Designing a minibinder against an Acetobacteraceae phosphotransferase

The starting design is a 64-residue minibinder built from beta strands. Its first strand pairs with a strand of the target, a phosphotransferase from Acetobacteraceae, while the face of its sheet covers a neighboring helix and loops. All structures and binding effects described here come from computation; none has been measured.

Target sequence: MLTRDDILRHIPHQGASCLLDAATRWDETSLEATTRLHNVPANPYRVADHLPPITGIEMAMQAAALHGALTAHETRQGWLTSVRDVLIHCDRLDNPAWDSLTIIVTRKHQAHSGMIYDFTLTAPSAGLLLGGTGTVMLPTDKPS

Starting binder: RVLRLDLDPEEEPVRRDGRDYTAAIFRYTDDGDEWELAYLVDDETGRSRLDYLAHNGVKVPYAR

Predicted starting complex, target first:
């Protein structure tokens, strides 16, 4: 189990930009993380007095970055180049009935130039809030 | 209600603070609300970050 301080050592997101509180388990293909930051009023991702569901994509991207750091020693920062089959089942992520949210990412494909991750965001009483498949491009060869 | 999406970014070159970036902007509309999730990629280093989230044109910058 990794704490928030451990996560901050593995990914470039720092301070309030890090949306993950813990990584509870991981293996070669997947990682489970949790957060309580969805209910923090000072969360910098809040818009119009709520935490919008699309912020869950960023939560998933941070969890995927953590998984790559832990399993592949991947230090390159990638960027999201597509999101497919996105399902959004909620109007907001902040909800006092949901004490914590669970983020699961699963690596479906890995290449030198990029990765594909499936992701889900769930709440204990509501089930699936957000799901999808993200394609992440990684820097490869630099032109001189 | 379930919103189903496939999103590709609009990409554009951005020059900021003397450095070249590529902005990758994911846009969608949900029941009359317009949303943007914008990432900024440093062309020299390849480092990326969430640059802003926007709702109906109102940005909340996340660059820290």
């Amino acid at each position: 189990m990794l704490t928030r301080d451990d996560i901050l050592r593995h990914i470039p997101h720092q301070g309030a930009s890090c949306l993950l509180d813990a990584a509870t388990r991981w293996d070669e293909t997947s990682l489970e993380a949790t957060t309580r930051l969805h209910n923090v009023p000072a969360n910098p991702y809040r818009v119009a007095d709520h935490l919008p569901p699309i912020t869950g994509i960023e939560m998933a991207m941070q969890a995927a970055a953590l998984h790559g750091a832990l399993t592949a020693h991947e230090t390159r920062q990638g960027w999201l180049t597509s999101v497919r089959d996105v399902l959004i089942h909620c109007d907001r992520l902040d909800n006092p009935a949901w004490d914590s949210l669970t983020i699961i990412v699963t690596r479906k494909h890995q290449a030198h130039s990029g990765m594909i991750y499936d992701f889900t965001l769930t709440a204990p009483s509501a089930g699936l809030l957000l799901g999808g498949t993200g394609t992440v491009m990684l820097p490869t060869d630099k032109p001189s | 209600r379930v919103l189903r999406l496939d999103l590709d970014p609009e990409e554009e070159p951005v020059r900021r603070d003397g450095r070249d970036y590529t902005a990758a902007i994911f846009r969608y509309t949900d029941d009359g609300d317009e949303w943007e999730l914008a990432y900024l990629v440093d062309d020299e280093t390849g480092r990326s970050r969430l640059d802003y989230l926007a709702h109906n044109g109102v940005k909340v910058p996340y660059a820290r």

Binder L3, L5 and L7 form backbone hydrogen bonds along target V83 to I88, and binder D8 makes a salt bridge with target R84. Binder F26 lies across target L80 to V83, while binder Y28, L37 and Y39 meet the target helix at I54, I57 and E58. Each step edits the parent sequence, the best design up to that point, and is compared with it. Edits always refer to the binder.

The first step, F26A/Y28W/Y62F, probably leaves the binder holding the target less tightly in the model. Alanine gives up the ring's coverage of target L80 to V83, and tryptophan fails to keep the contact with target I54, though binder F62 still touches target Y45. Lost packing is a plausible cause, but this step cannot separate the edits. The starting design remains the parent sequence.

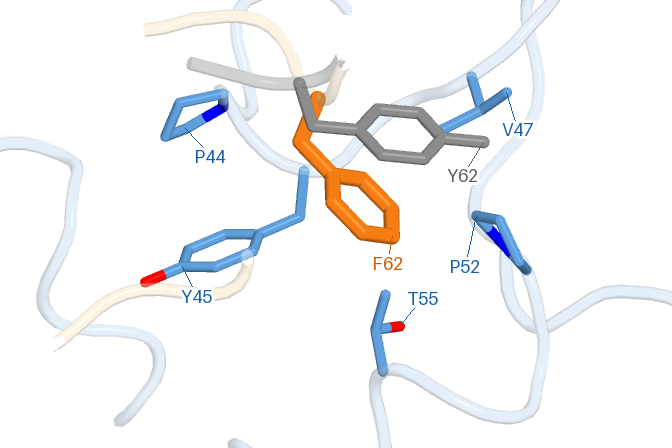
Y62F near target P44, Y45, V47, P52 and T55, with the old binder laid onto the new pose, the old side chain gray, the new one orange and target residues blue. The close-ups each come from a single predicted structure, whose polar contacts are dashed; the text counts only contacts that most of the models share.

Predicted binding after L5I is about the same. Isoleucine keeps the backbone hydrogen bond to target V86 and adds packing there, but lacks the bond to target D85. Beta-branched side chains generally suit strands, which may explain the tolerance. The edit is not kept.

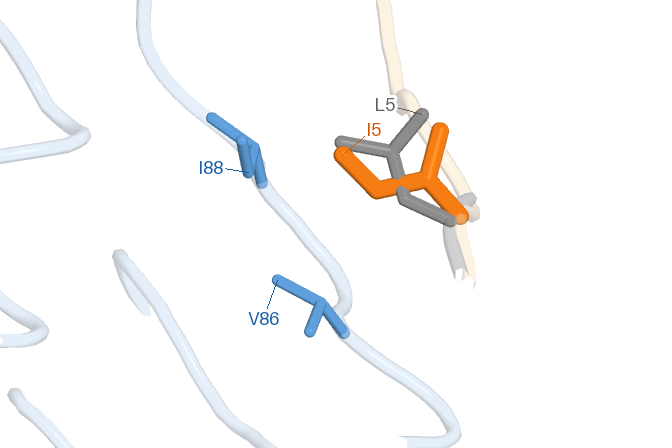
L5I beside target V86 and I88.

L50V is predicted to strengthen binding to the target. Leucine rests against target Y45, whereas valine touches both Y45 and E58. Elsewhere, binder L5 and L7 gain packing against target V86, and L7 against V83, although L5 loses its bond to target D85. The shorter side chain may let the sheet settle closer. L50V enters the parent sequence.

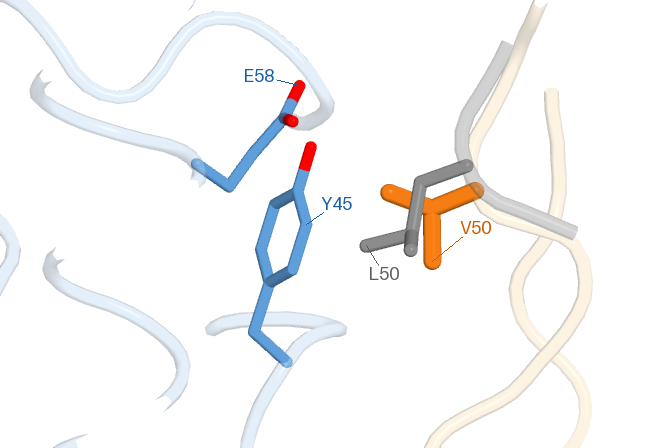
L50V with target Y45 and E58.

For the A24L variant, the computed affinity holds roughly steady. Alanine has no lasting contact with the target, and leucine reaches target W79. An added hydrophobic contact does not necessarily bring a gain, and the parent sequence keeps alanine.

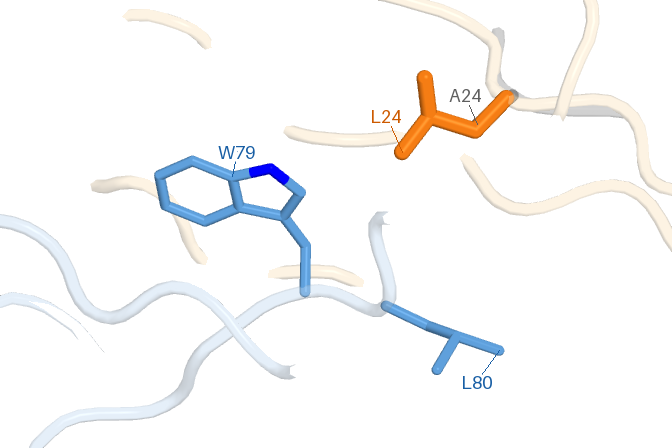
A24L near target W79 and L80.

Given W35F, the variant is expected to roughly equal the parent sequence in binding the target. Tryptophan spans target V47, H50 and P52, while the smaller phenylalanine reaches only P52. Binder H55 picks up target V47 and H50, perhaps making up the difference. The edit is set aside.

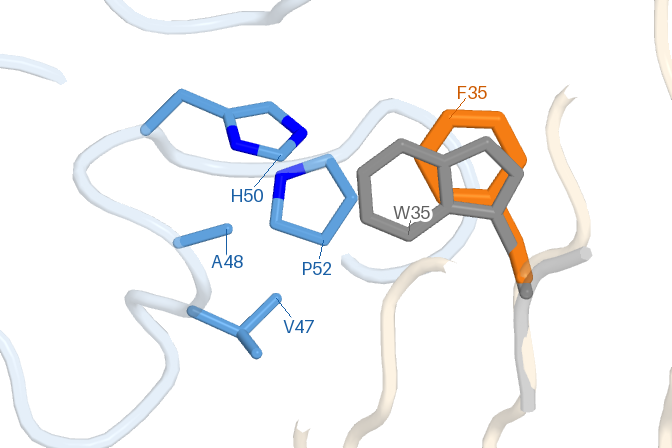
W35F with target V47, A48, H50 and P52.

Bottom line on F26A: much poorer predicted binding. In the parent sequence the ring covers target L80, T81, S82 and V83; with only a methyl group there, the binder can no longer be placed reliably on the target. Since the edit stands alone, it suggests that this ring anchors the interface. Phenylalanine stays.

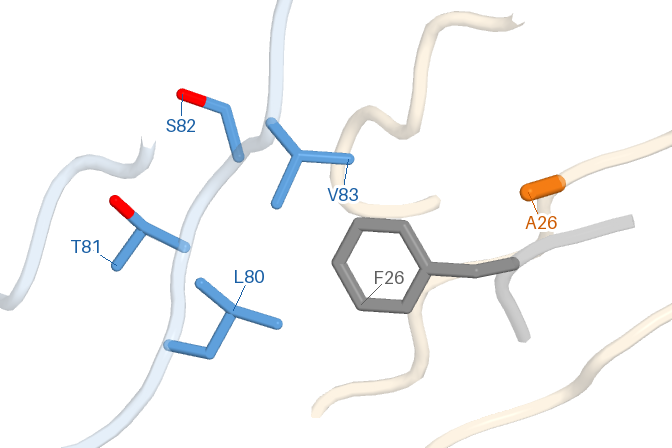
F26A beside target L80, T81, S82 and V83.

V2T/L7S/Y28D probably leaves the modelled binder attached far less tightly, and no dependable placement emerges. Before the edits, binder V2 touches target H89, binder L7 nestles against target V83 and V86, and binder Y28 against target I54 and I88. Small polar or charged groups would likely suit these mostly hydrophobic surfaces poorly, though no single edit can be blamed. All are dropped.

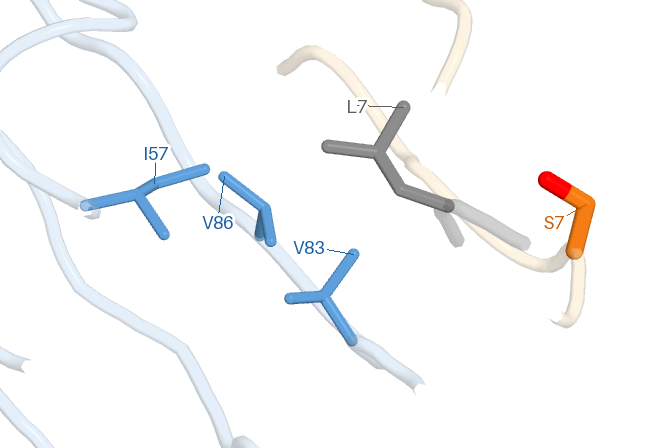
L7S near target I57, V83 and V86.

Binding after Y62K is predicted to be stronger. Tyrosine hydrogen-bonds to target S17 and Y45 and lies against both, as well as P44. Lysine keeps the S17 bond and runs its flexible chain along target P44 and Y45. It adds no contact, so the contacts do not explain the gain. Y62K joins L50V in the parent sequence.

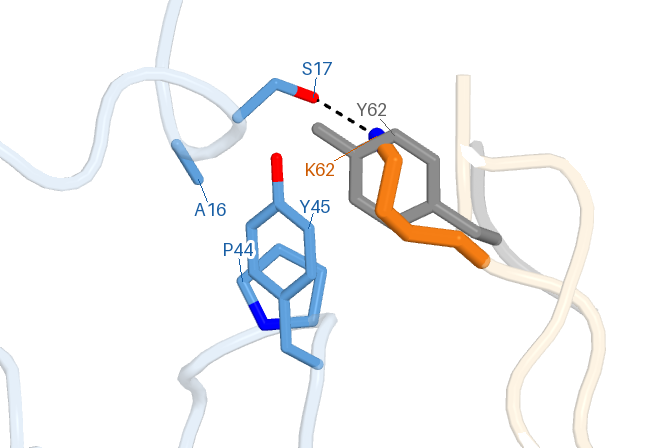
Y62K with target A16, S17, P44 and Y45.

L5Y weakens computed binding to the target. Tyrosine keeps the backbone bond to target V86 and adds one to D85, but its side chain lies on target I88 instead of V86. Binder L3 loses its packing against that same I88, and binder L7 its packing against target V83. The ring may crowd its neighbors, and leucine is retained.

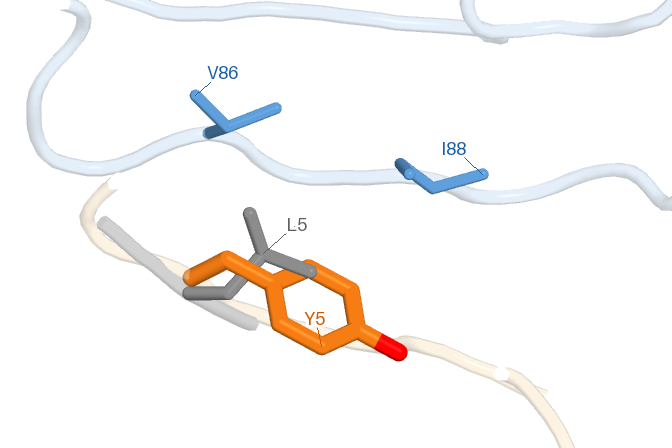
L5Y beside target V86 and I88.

For the L3I variant, the predicted affinity is essentially unchanged. Both isomers hydrogen-bond to target I88 through the backbone and rest their side chains against it, so they appear interchangeable here. Binder K62 slips off target P44 at no evident cost. The parent sequence stands.

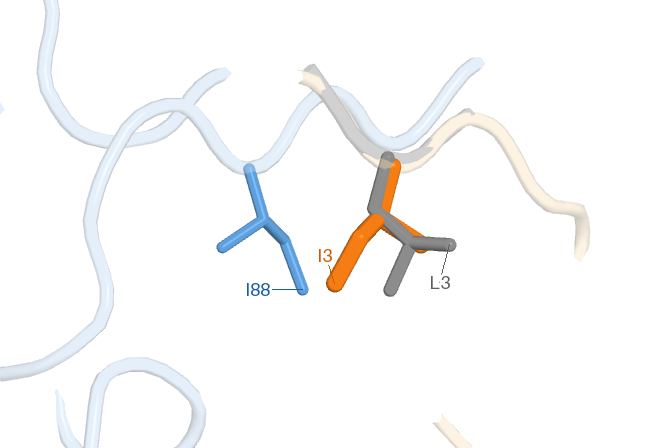
L3I beside target I88.

Given K62L, the variant is expected to bind about as well as the parent sequence. Leucine keeps contact with target P44 and Y45 but loses the hydrogen bond to target S17. This suggests that neither that bond nor the positive charge accounts for the Y62K gain, which may owe more to removing tyrosine. Lysine remains.

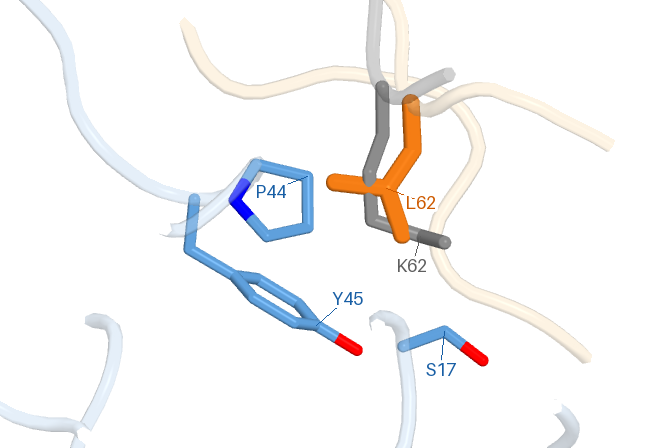
K62L with target S17, P44 and Y45.

For V50A/L53I/A63L, the prediction comes down to poorer binding. Alanine only grazes target Y45 and E58, where valine sits snugly. Binder I53 adds target I54 to its contacts, and binder L63 settles against target P44 and Y45, while binder K62 loses Y45 and its bond to target S17. A gap at position 50 or competition around target Y45 could be responsible. None of these edits is kept.

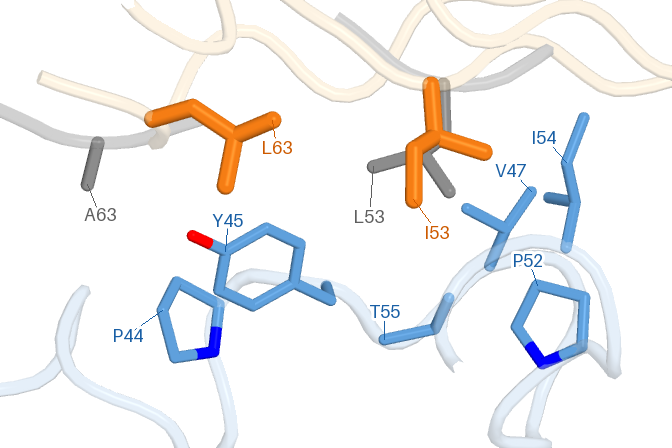
L53I and A63L among target P44, Y45, V47, P52, I54 and T55.

With L5M/D8H/L53F, the modelled binder probably grips the target less tightly. Histidine forfeits the salt bridge to target R84 and merely brushes target S82. Methionine adds contact with target I88, and phenylalanine trades target V47 for I54 and T55. Binder L7 also loses its hydrogen bond to target R84. Loosening around that arginine is one possible cause, but the edits are not tested separately. The parent sequence is unchanged.

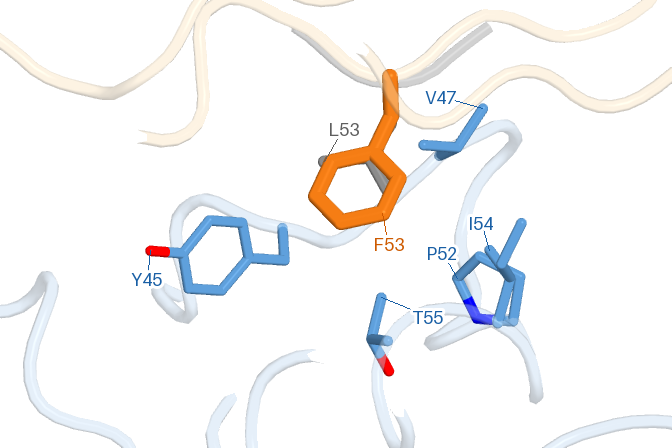
L53F among target Y45, V47, P52, I54 and T55.

Computed binding after A24L/W35F/R47A is stronger. Binder L24 reaches target W79, binder F35 keeps only target P52, and binder A47 touches target Q77 as arginine does. Binder L53 shifts from target V47 toward P52, I54 and T55, while binder K62 releases target S17 and P44. A24L and W35F are each neutral on an earlier parent sequence, and R47A is never tried alone, so the gain could reflect either arginine's removal or the combination. All three are carried forward.

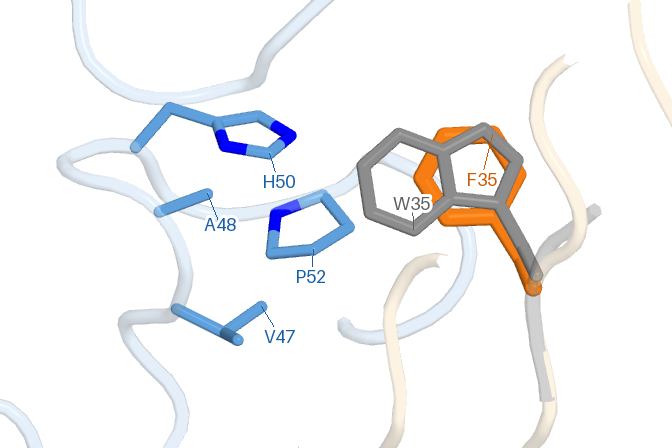
W35F near target V47, A48, H50 and P52.

L37Y is predicted to weaken binding sharply. Leucine sits against target I54 and I57; tyrosine keeps both, extends to target L80 and hydrogen-bonds to target E58. However, binder Y39 loses its packing against E58, and binder F26 and L7 lose target S82 and V86, respectively. The larger, more polar side chain may disturb a closely fitted core despite its added contacts. Leucine stays.

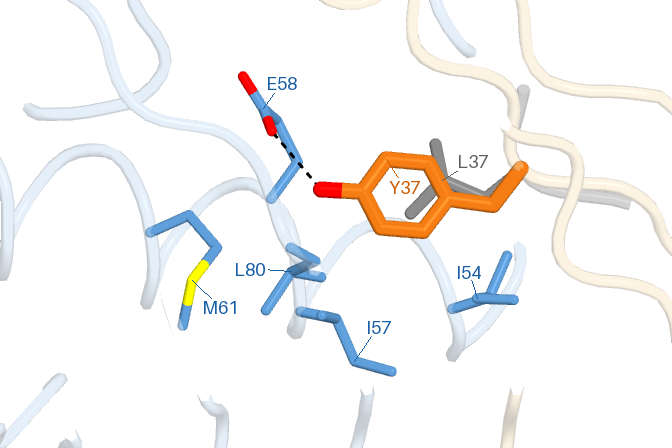
L37Y with target I54, I57, E58, M61 and L80.

For the L24M/Y28V/Y39H variant, the modelled affinity declines steeply. Methionine hardly reaches target W79, and valine keeps target I54 but loses I88. Histidine preserves the hydrogen bond to target E58 while its packing moves to target L80, and binder L37 loses target I57. Thinner hydrophobic coverage seems a likely cause, though each edit's share is unknown. The set is discarded.

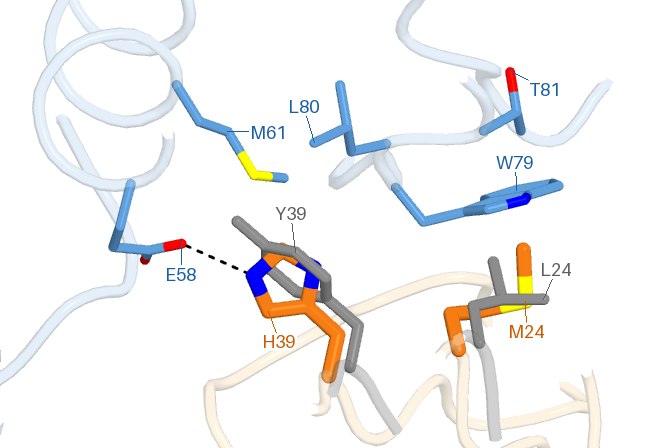
Y39H and L24M near target E58, M61, W79, L80 and T81.

Given V60L, the variant is expected to fall far short of the parent sequence in binding. Valine fits against target Y45, R46 and V47, whereas leucine loses Y45. Binder V58, L53 and F26 also lose target V47, I54 and S82, respectively. The longer side chain may lever the sheet away from this target loop. Valine is retained.

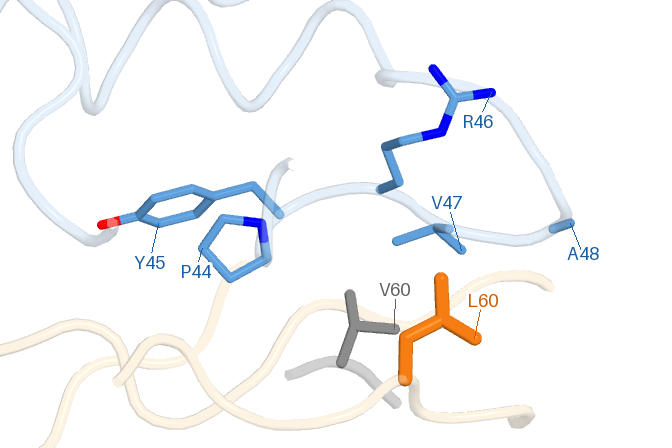
V60L beside target P44, Y45, R46, V47 and A48.

Bottom line on D6N: predicted binding is largely unaffected. Asparagine removes a negative charge near target D85 while keeping the hydrogen bond to its backbone and the contact with target R84. Binder L7 loses its hydrogen bond to R84, which may offset any relief of repulsion. The edit is not adopted.

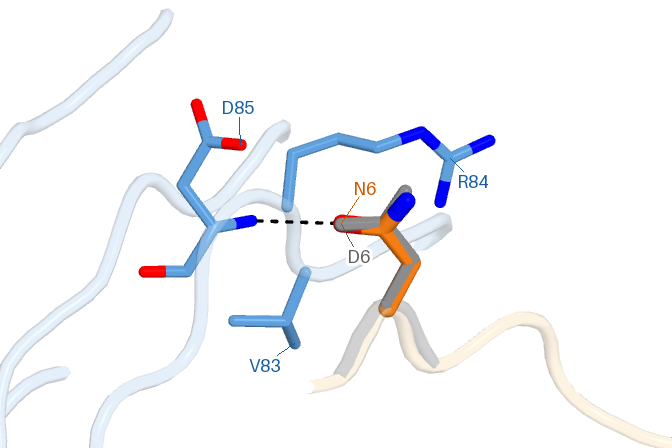
D6N with target V83, R84 and D85.

The best design overall carries A24L/W35F/R47A/L50V/Y62K. It is predicted to bind far better than the starting design, and its interface is modelled with confidence.

Final binder: RVLRLDLDPEEEPVRRDGRDYTALIFRYTDDGDEFELAYLVDDETGASRVDYLAHNGVKVPKAR

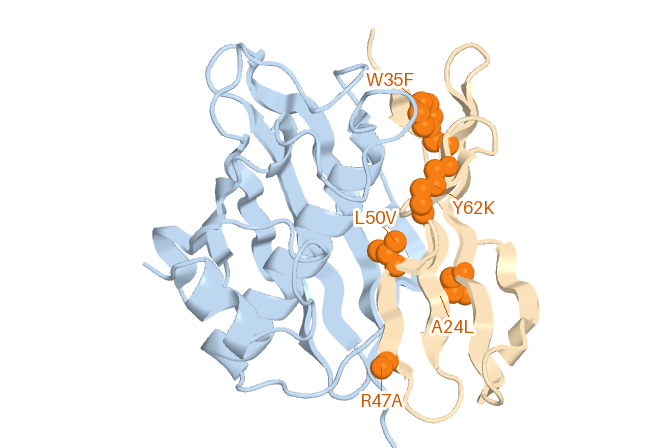
The whole final complex, with the target pale blue, the binder pale orange and side chains that differ from the start as orange spheres.

For this target, the predictions favor a binder that pairs its backbone along target V83 to I88, with aliphatic side chains at binder positions 3, 5 and 7. They favor a ring at binder 26 over target L80 to S82, leucine at 37 against target I54 and I57, and compact valines at 50 and 60 beside target Y45. At binder 62, lysine or leucine is preferred to tyrosine. On the less direct evidence of combined edits, they also favor binder D8 facing target R84, binder Y28 bridging target I54 and I88, binder Y39 at target E58, and binder L24, F35 and A47 as a set.

The predictions argue against stripping the ring from binder 26, making binder 2, 7 and 28 more polar together, or adding bulk as in L5Y, L37Y and V60L. They favor side chains that fill their own space while leaving their neighbors' packing intact.